# Fitting a minibinder to the Pam3 plug protein gp18

A surface that mixes hydrophobic side chains with acidic ones poses a chemical problem: a binder must cover the former without stranding the latter away from water or a polar partner. The cyanophage baseplate Pam3 plug gp18 domain-containing protein presented such a surface to a 70-residue minibinder. All structures and outcomes here were predicted by a model rather than measured, and real binding may differ.

Target sequence: MDYIPIDKENLPEMFDIDLADETFKLKFAYNETGDFFTVDLFRPTGEEEDEEMIIGEKMVLNKPLWSDITDLSLPAPQLVPMDLSGIETRLTWDNFEKTVFLYINDQADDEDDPL

Starting binder sequence: SLYGRYEIGGVILRVRIRYIPRRRVYEVTFFIRRPDGEESVMTLRVKTLEQAFTIVRLMVEHQRREAALQ

Backbone model:
């Protein structure tokens, strides 16, 4: 799985990323009081302001971003904070970009059985 | 454009950094070939060359960490 490289020392940070054949803008931020990260999702519109799609989504270990939301206009690839070693129990400042990374799930499990 | 190539634990990672004058951003493209033949492309756009080099370093470090956890 690919992951999104994020410099936690340079937050809040905003950048464009191509997800499937569509460009989105992500803004990452860190909440010092709660020791957690958030993500804002925008769709560029070509107009004065980008379209706000999701604001303040908390990054939770093993939870696909915006998975609680039924709006089908969201990006098709799942974005999931994960620790592939299985040691961590929560995403924190100390473990982000060391053991926990924001992965792009390309939905390989949705492929047909390769009989 | 700036180009880089890394081979880490059987993963071939090629990187292109290209400045887009119209938007005043650096486009960073990762071309990733894994040992099982899987290929992927990731494109990000950041405001500064320093940010572009930082995300390249983070990607390379991540690949090295994955290779060490074999």
């Amino acid at each position: 799985m690919d992951y999104i490289p994020i410099d936690k020392e340079n937050l809040p940070e905003m950048f464009d990323i191509d997800l499937a054949d569509e460009t989105f803008k992500l803004k990452f931020a860190y909440n010092e009081t709660g020791d957690f990260f958030t993500v804002d999702l925008f769709r560029p519109t070509g107009e004065e302001e980008d379209e706000e799609m999701i604001i303040g989504e908390k990054m939770v270990l093993n939870k696909p971003l915006w998975s609680d939301i039924t709006d089908l206009s969201l990006p098709a690839p799942q974005l999931v904070p994960m620790d592939l070693s299985g040691i961590e129990t929560r995403l924190t400042w100390d473990n982000f970009e060391k053991t926990v990374f924001l992965y792009i799930n390309d939905q390989a499990d949705d492929e047909d059985d390769p009989l | 454009s700036l180009y880089g190539r890394y081979e880490i634990g059987g993963v071939i990672l090629r990187v292109r950094i290209r400045y887009i004058p119209r938007r005043r951003v650096y486009e960073v493209t990762f071309f990733i070939r894994r040992p099982d033949g899987e290929e992927s492309v990731m494109t990000l756009r950041v405001k500064t060359l320093e940010q572009a080099f930082t995300i390249v370093r983070l990607m390379v470090e991540h690949q090295r960490r994955e290779a060490a956890l074999q």

In the starting model, the binder's fourth strand formed backbone hydrogen bonds with target Asp16 and Asp18. Its helix ran across target Tyr3 and Pro5 toward Phe101 and Tyr103. Each trial made a swap in the working design, the best variant up to that point, and was judged against it.

## Trial 1: L58F

Replacing Leu58 in the binder's helix with phenylalanine greatly reduced predicted binding. The leucine had rested against target Pro5, Ile6 and Asp7, with a backbone hydrogen bond to Tyr3. The variant could not be placed reliably on the target, perhaps because a rigid ring was too bulky for this spot. Leu58 was kept.

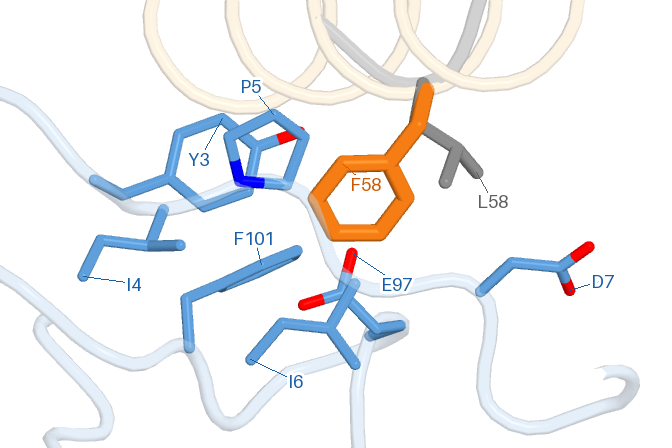
L58F laid onto the earlier design's pose, with the old side chain gray, the new one orange and target residues, including Tyr3, Pro5, Ile6 and Asp7, blue. Each close-up shows one of several predicted models, with close polar atoms joined by dashes; the text follows the consensus of the predictions, so the two can differ.

## Trial 2: M42L

The M42L swap, in the binder's fourth strand, greatly improved predicted binding. Methionine had lain against target Asp2, whereas leucine met the hydrophobic Ile17. A more compact, branched hydrocarbon may have settled here more easily than the flexible methionine. Leu42 entered the working design.

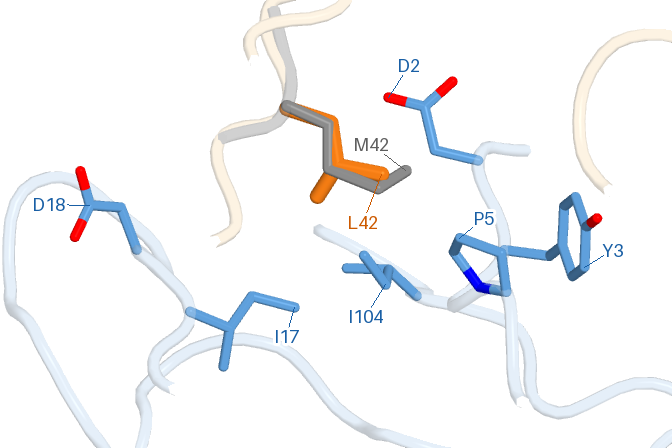
M42L with target Asp2, Tyr3, Pro5 and Ile17.

## Trial 3: L58R

Arginine in place of the helix residue Leu58 was predicted to be highly damaging. It preserved the backbone hydrogen bond to target Tyr3 and added a salt bridge to Asp7, but gave up leucine's close fit against Pro5, Ile6 and Asp7. The charge pair apparently could not repay the lost packing, and the swap was discarded.

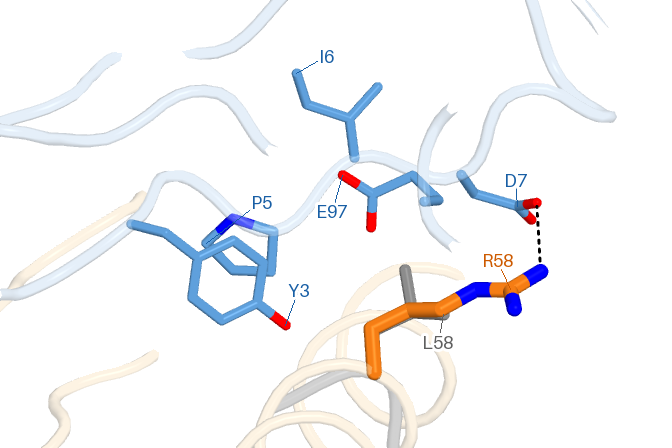
L58R with target Tyr3, Pro5, Ile6 and Asp7.

## Trial 4: T43D

Predicted binding was sharply reduced by T43D in the binder's fourth strand. Both residues touched target Asp18 and shared a backbone hydrogen bond with it, but aspartate also brought a negative charge close to that carboxylate. Repulsion was the likely cost, even with the strand pairing intact. Thr43 stayed.

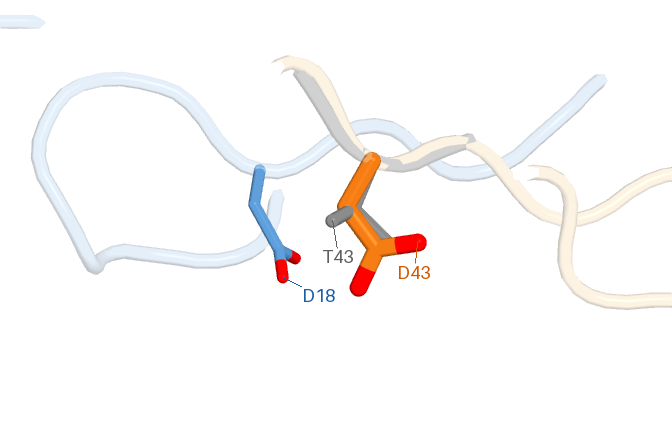
T43D beside target Asp18.

## Trial 5: L44F

Enlarging Leu44, on the same strand, to phenylalanine was predicted to be very damaging. The ring reached the same target residues as leucine, namely Pro5, Phe15 and Ile17. However, the binder shifted, and its Leu42 lost contact with target Ile17. This suggested that the extra bulk could be housed only at a neighbor's expense. Leu44 was retained.

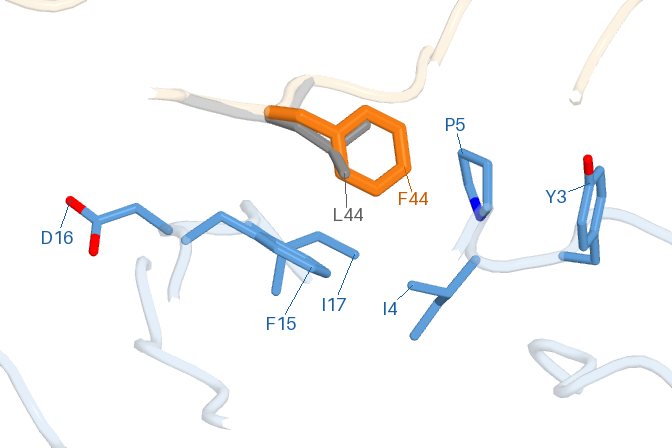
L44F with target Pro5, Phe15 and Ile17.

## Trial 6: R65Y

Near the end of the binder's helix, R65Y improved predicted binding. Arginine had leaned on target Lys98 and Phe101 and donated a hydrogen bond to the Lys98 backbone. Tyrosine kept only the Phe101 contact, while binder Glu66 newly settled against target Leu84. Pairing aromatic rings, together with that neighboring contact, may have outweighed the lost hydrogen bond. Tyr65 was carried forward alongside Leu42.

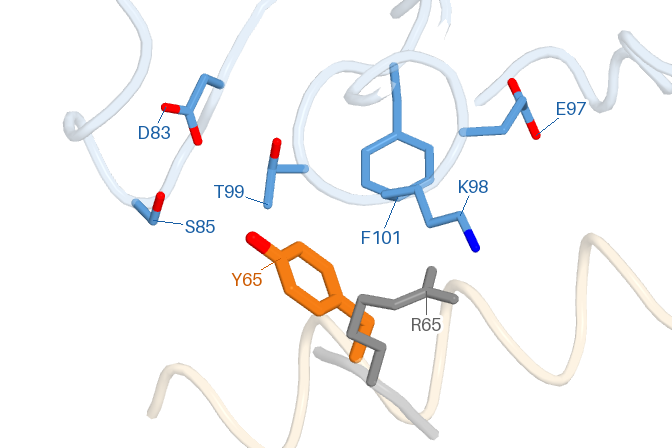
R65Y with target Glu97, Lys98, Thr99 and Phe101.

## Trial 7: Y65V

Exchanging the new Tyr65 for valine strongly reduced predicted binding. Where tyrosine had lain against target Phe101, valine only grazed that ring and Lys98. Although hydrophobic, it was probably too short to span the gap from the helix. The working design kept tyrosine.

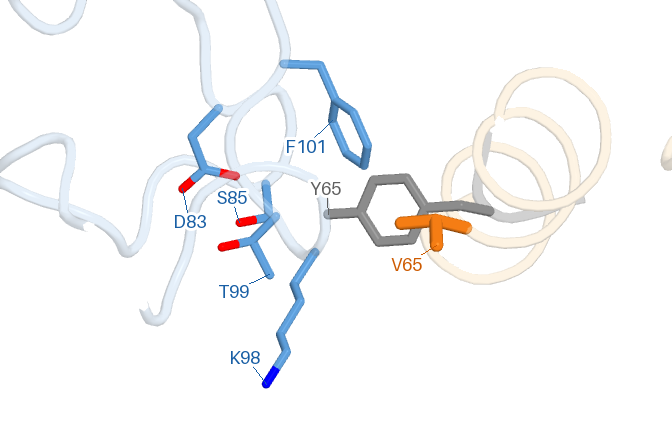
Y65V with target Lys98, Thr99 and Phe101.

## Trial 8: H62L

The helix swap H62L was predicted to be severely damaging. Histidine had nestled among target Tyr3, Phe101 and Tyr103 and formed a hydrogen bond with Tyr103. With leucine, the model found no dependable arrangement of the complex. Leucine offered neither a flat ring nor a hydrogen-bonding side chain, and either loss could have mattered. His62 remained.

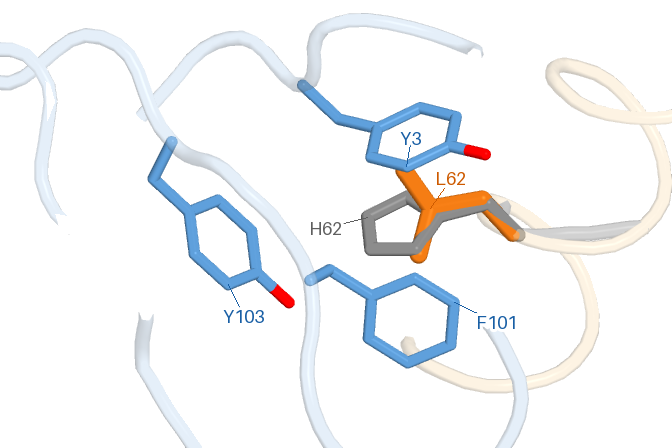
H62L laid onto the earlier design's pose, with target Tyr3, Phe101 and Tyr103.

## Trial 9: Q51M

Changing Gln51 in the binder's helix to methionine reduced predicted binding. Glutamine had only brushed target Asn10 and Glu13, while methionine pressed against Glu13. A nonpolar group beside a carboxylate may have displaced water without supplying a polar partner, making closer contact a cost. The swap was dropped.

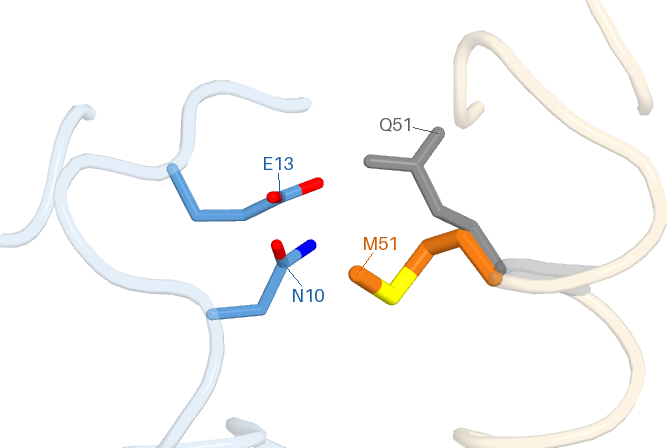
Q51M with target Asn10 and Glu13.

## Trial 10: L44K

With lysine replacing the strand residue Leu44, predicted binding was greatly reduced. Leucine had covered the hydrophobic patch of target Pro5, Phe15 and Ile17, and the variant had no trustworthy placement. Burying a charged amine among those side chains would probably have been costly. Leu44 was left in place.

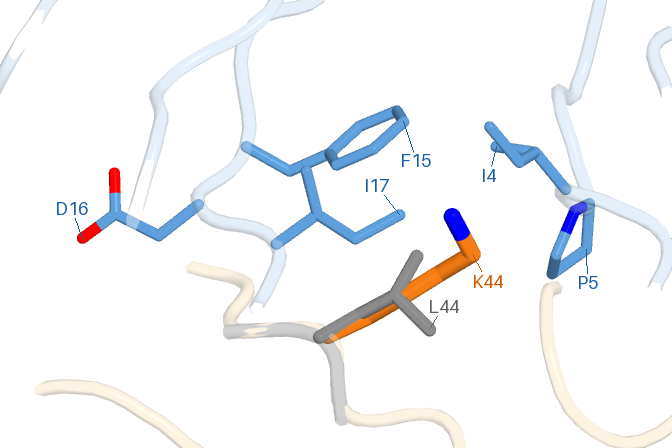
L44K laid onto the earlier design's pose, with target Pro5, Phe15 and Ile17.

## Trial 11: H62I

Isoleucine at binder position 62 was predicted to be highly damaging. No reliable complex emerged once histidine was removed from among target Tyr3, Phe101 and Tyr103. Taken with H62L, this implied that hydrophobicity alone did not satisfy the aromatic cluster, although neither trial separated ring shape from hydrogen bonding. His62 was again kept.

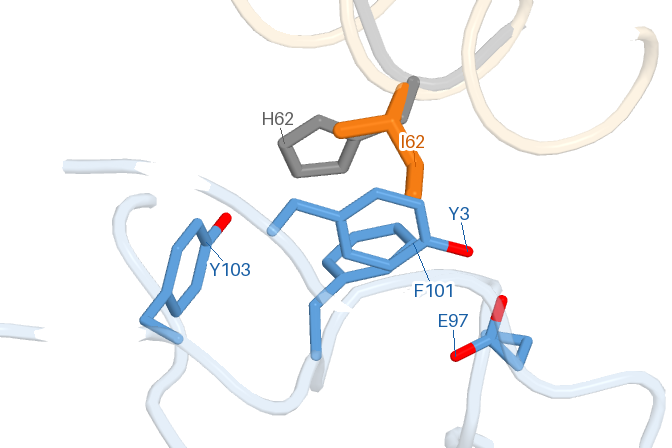
H62I laid onto the earlier design's pose, with target Tyr3, Glu97, Phe101 and Tyr103.

## Trial 12: R45K

The R45K swap in the binder's fourth strand sharply reduced predicted binding. Lysine reproduced arginine's backbone hydrogen bond and packing with target Asp16, as well as its salt bridge to Asp18. The contacts therefore did not explain the loss. Arg45 stayed in the working design.

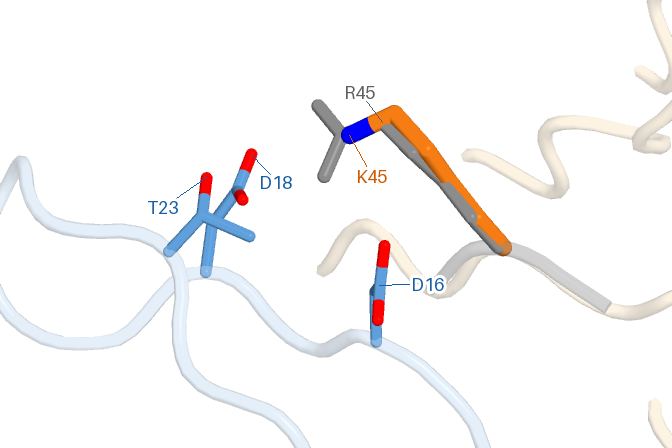
R45K with target Asp16, Asp18 and Thr23.

## Trial 13: L42S

Substituting serine for the strand residue Leu42 was predicted to be severely damaging. Leucine had sat against target Ile17, but the serine variant could not be positioned with any certainty. A small polar side chain probably supplied too little nonpolar surface here. Leu42 was retained.

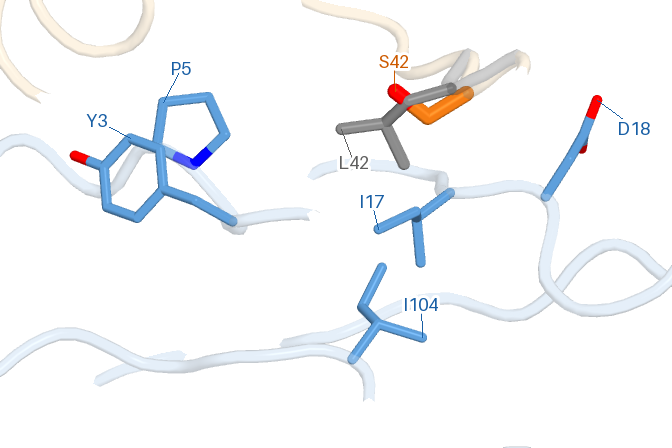
L42S laid onto the earlier design's pose, with target Tyr3, Pro5, Ile17 and Asp18.

## Trial 14: Y65T

Predicted binding was much reduced when threonine replaced Tyr65 in the helix. The contact with target Phe101 disappeared, leaving only a glancing touch on Lys98. Threonine resembles valine in size but is more polar, so their shared outcome pointed to short, beta-branched shape as the likely problem. Tyr65 remained.

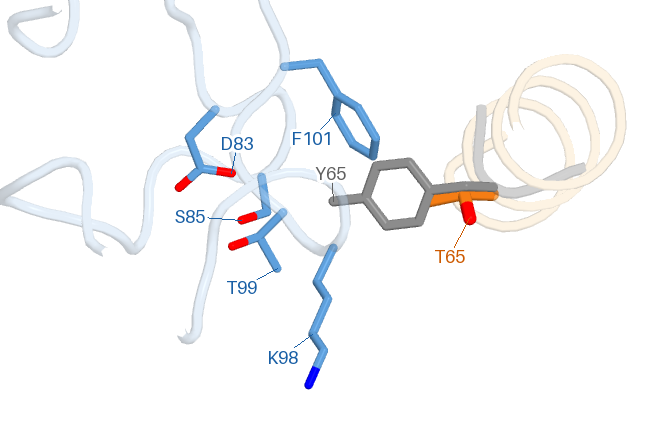
Y65T with target Lys98, Thr99 and Phe101.

## Trial 15: R34M

In the binder's third strand, R34M was predicted to be very damaging. Arginine had held the start of the target chain through a hydrogen bond to the Met1 backbone and a salt bridge to Asp2. Methionine's side chain could replace neither, which may explain why the model gave no convincing complex. Arg34 was kept.

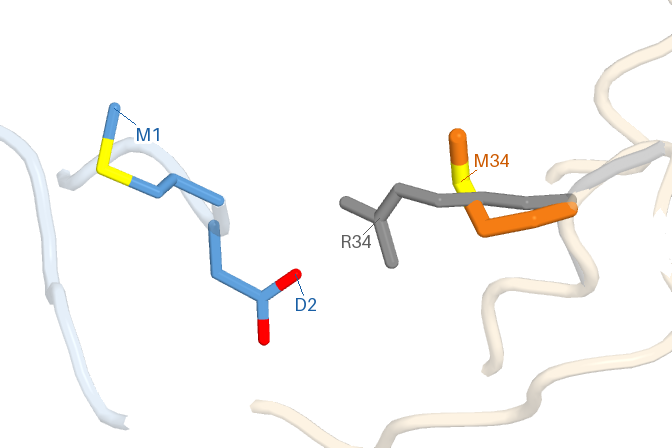
R34M laid onto the earlier design's pose, with target Met1 and Asp2.

## Trial 16: I55K

Lysine in place of the helix residue Ile55 was predicted to be highly advantageous. Isoleucine had touched only target Pro5. Lysine preserved that contact, reached Phe15, and formed both a hydrogen bond to the Pro5 backbone and a salt bridge to Glu13. It seemed to suit the border between nonpolar and acidic surface, with its hydrocarbon stem covering the rings and its charged tip finding polar partners. Lys55 joined the working design.

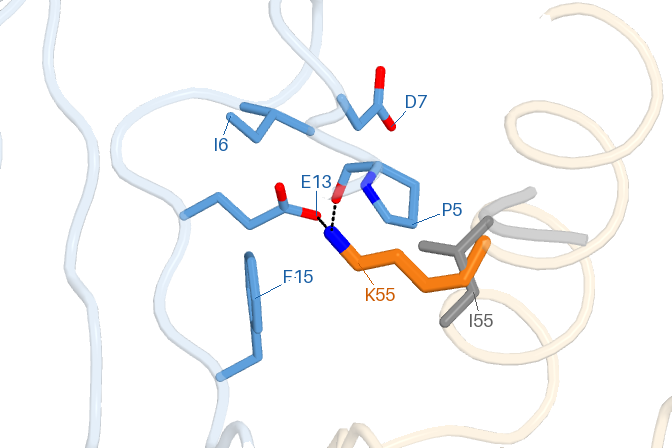
I55K with target Pro5, Glu13 and Phe15.

## Trial 17: L42V

Shortening the strand residue Leu42 to valine left predicted binding essentially unchanged. Valine lay against target Asp2, as methionine once had, instead of Ile17. The Ile17 contact was thus apparently dispensable, at least with Lys55 present, and a compact, branched hydrophobic side chain better accounted for the results at this position. The working design kept Leu42.

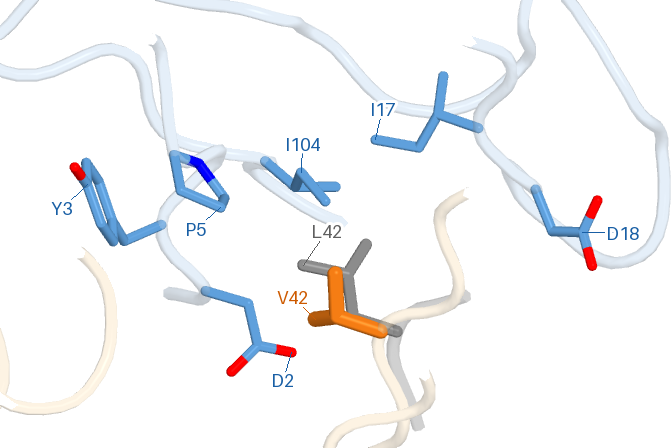
L42V with target Asp2, Tyr3, Pro5 and Ile17.

## The final design: M42L, I55K and R65Y

The best design overall carried M42L, I55K and R65Y. Its predicted binding was greatly improved over the start, and its interface was modelled with confidence.

Final binder sequence: SLYGRYEIGGVILRVRIRYIPRRRVYEVTFFIRRPDGEESVLTLRVKTLEQAFTKVRLMVEHQRYEAALQ

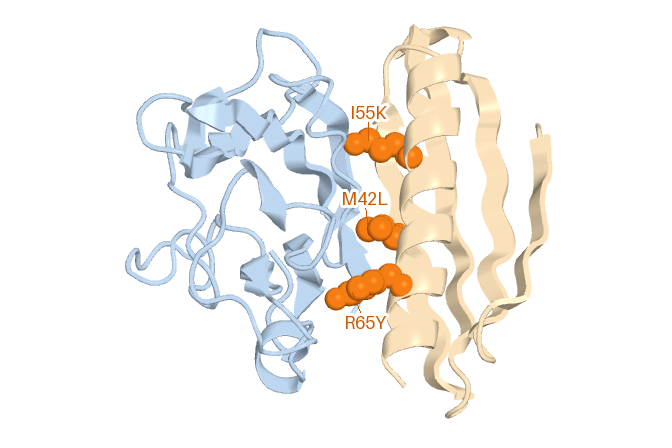
The whole final complex, with the target pale blue, the binder pale orange and the side chains that differ from the start as orange spheres.

## What this target wants from a binder

Along the binder's strands, the predictions favored backbone pairing with target Asp16 and Asp18, supported by moderately sized hydrophobic side chains. Binder position 42 accepted leucine or valine, while methionine and serine fared far worse than leucine. Position 44 preferred leucine on the patch formed by target Pro5, Phe15 and Ile17. Arginine was favored at binder positions 34 and 45, facing target Asp2 and Asp18 respectively, and even lysine was no substitute at 45.

Along the helix, the predictions favored lysine at position 55, reaching past target Pro5 and Phe15 to Glu13, and leucine at 58, covering target Pro5 through Asp7. The target's aromatic residues were best met by rings: binder His62 among target Tyr3, Phe101 and Tyr103, and binder Tyr65 against target Phe101.

The changes to avoid, according to the models, were aromatic bulk or positive charge at binder positions 44 and 58, an acid at 43, methionine at 51, aliphatic replacements at 62 and short side chains at 65. Added positive charge was predicted to help where it reached an acidic partner while preserving the nonpolar contact beneath it.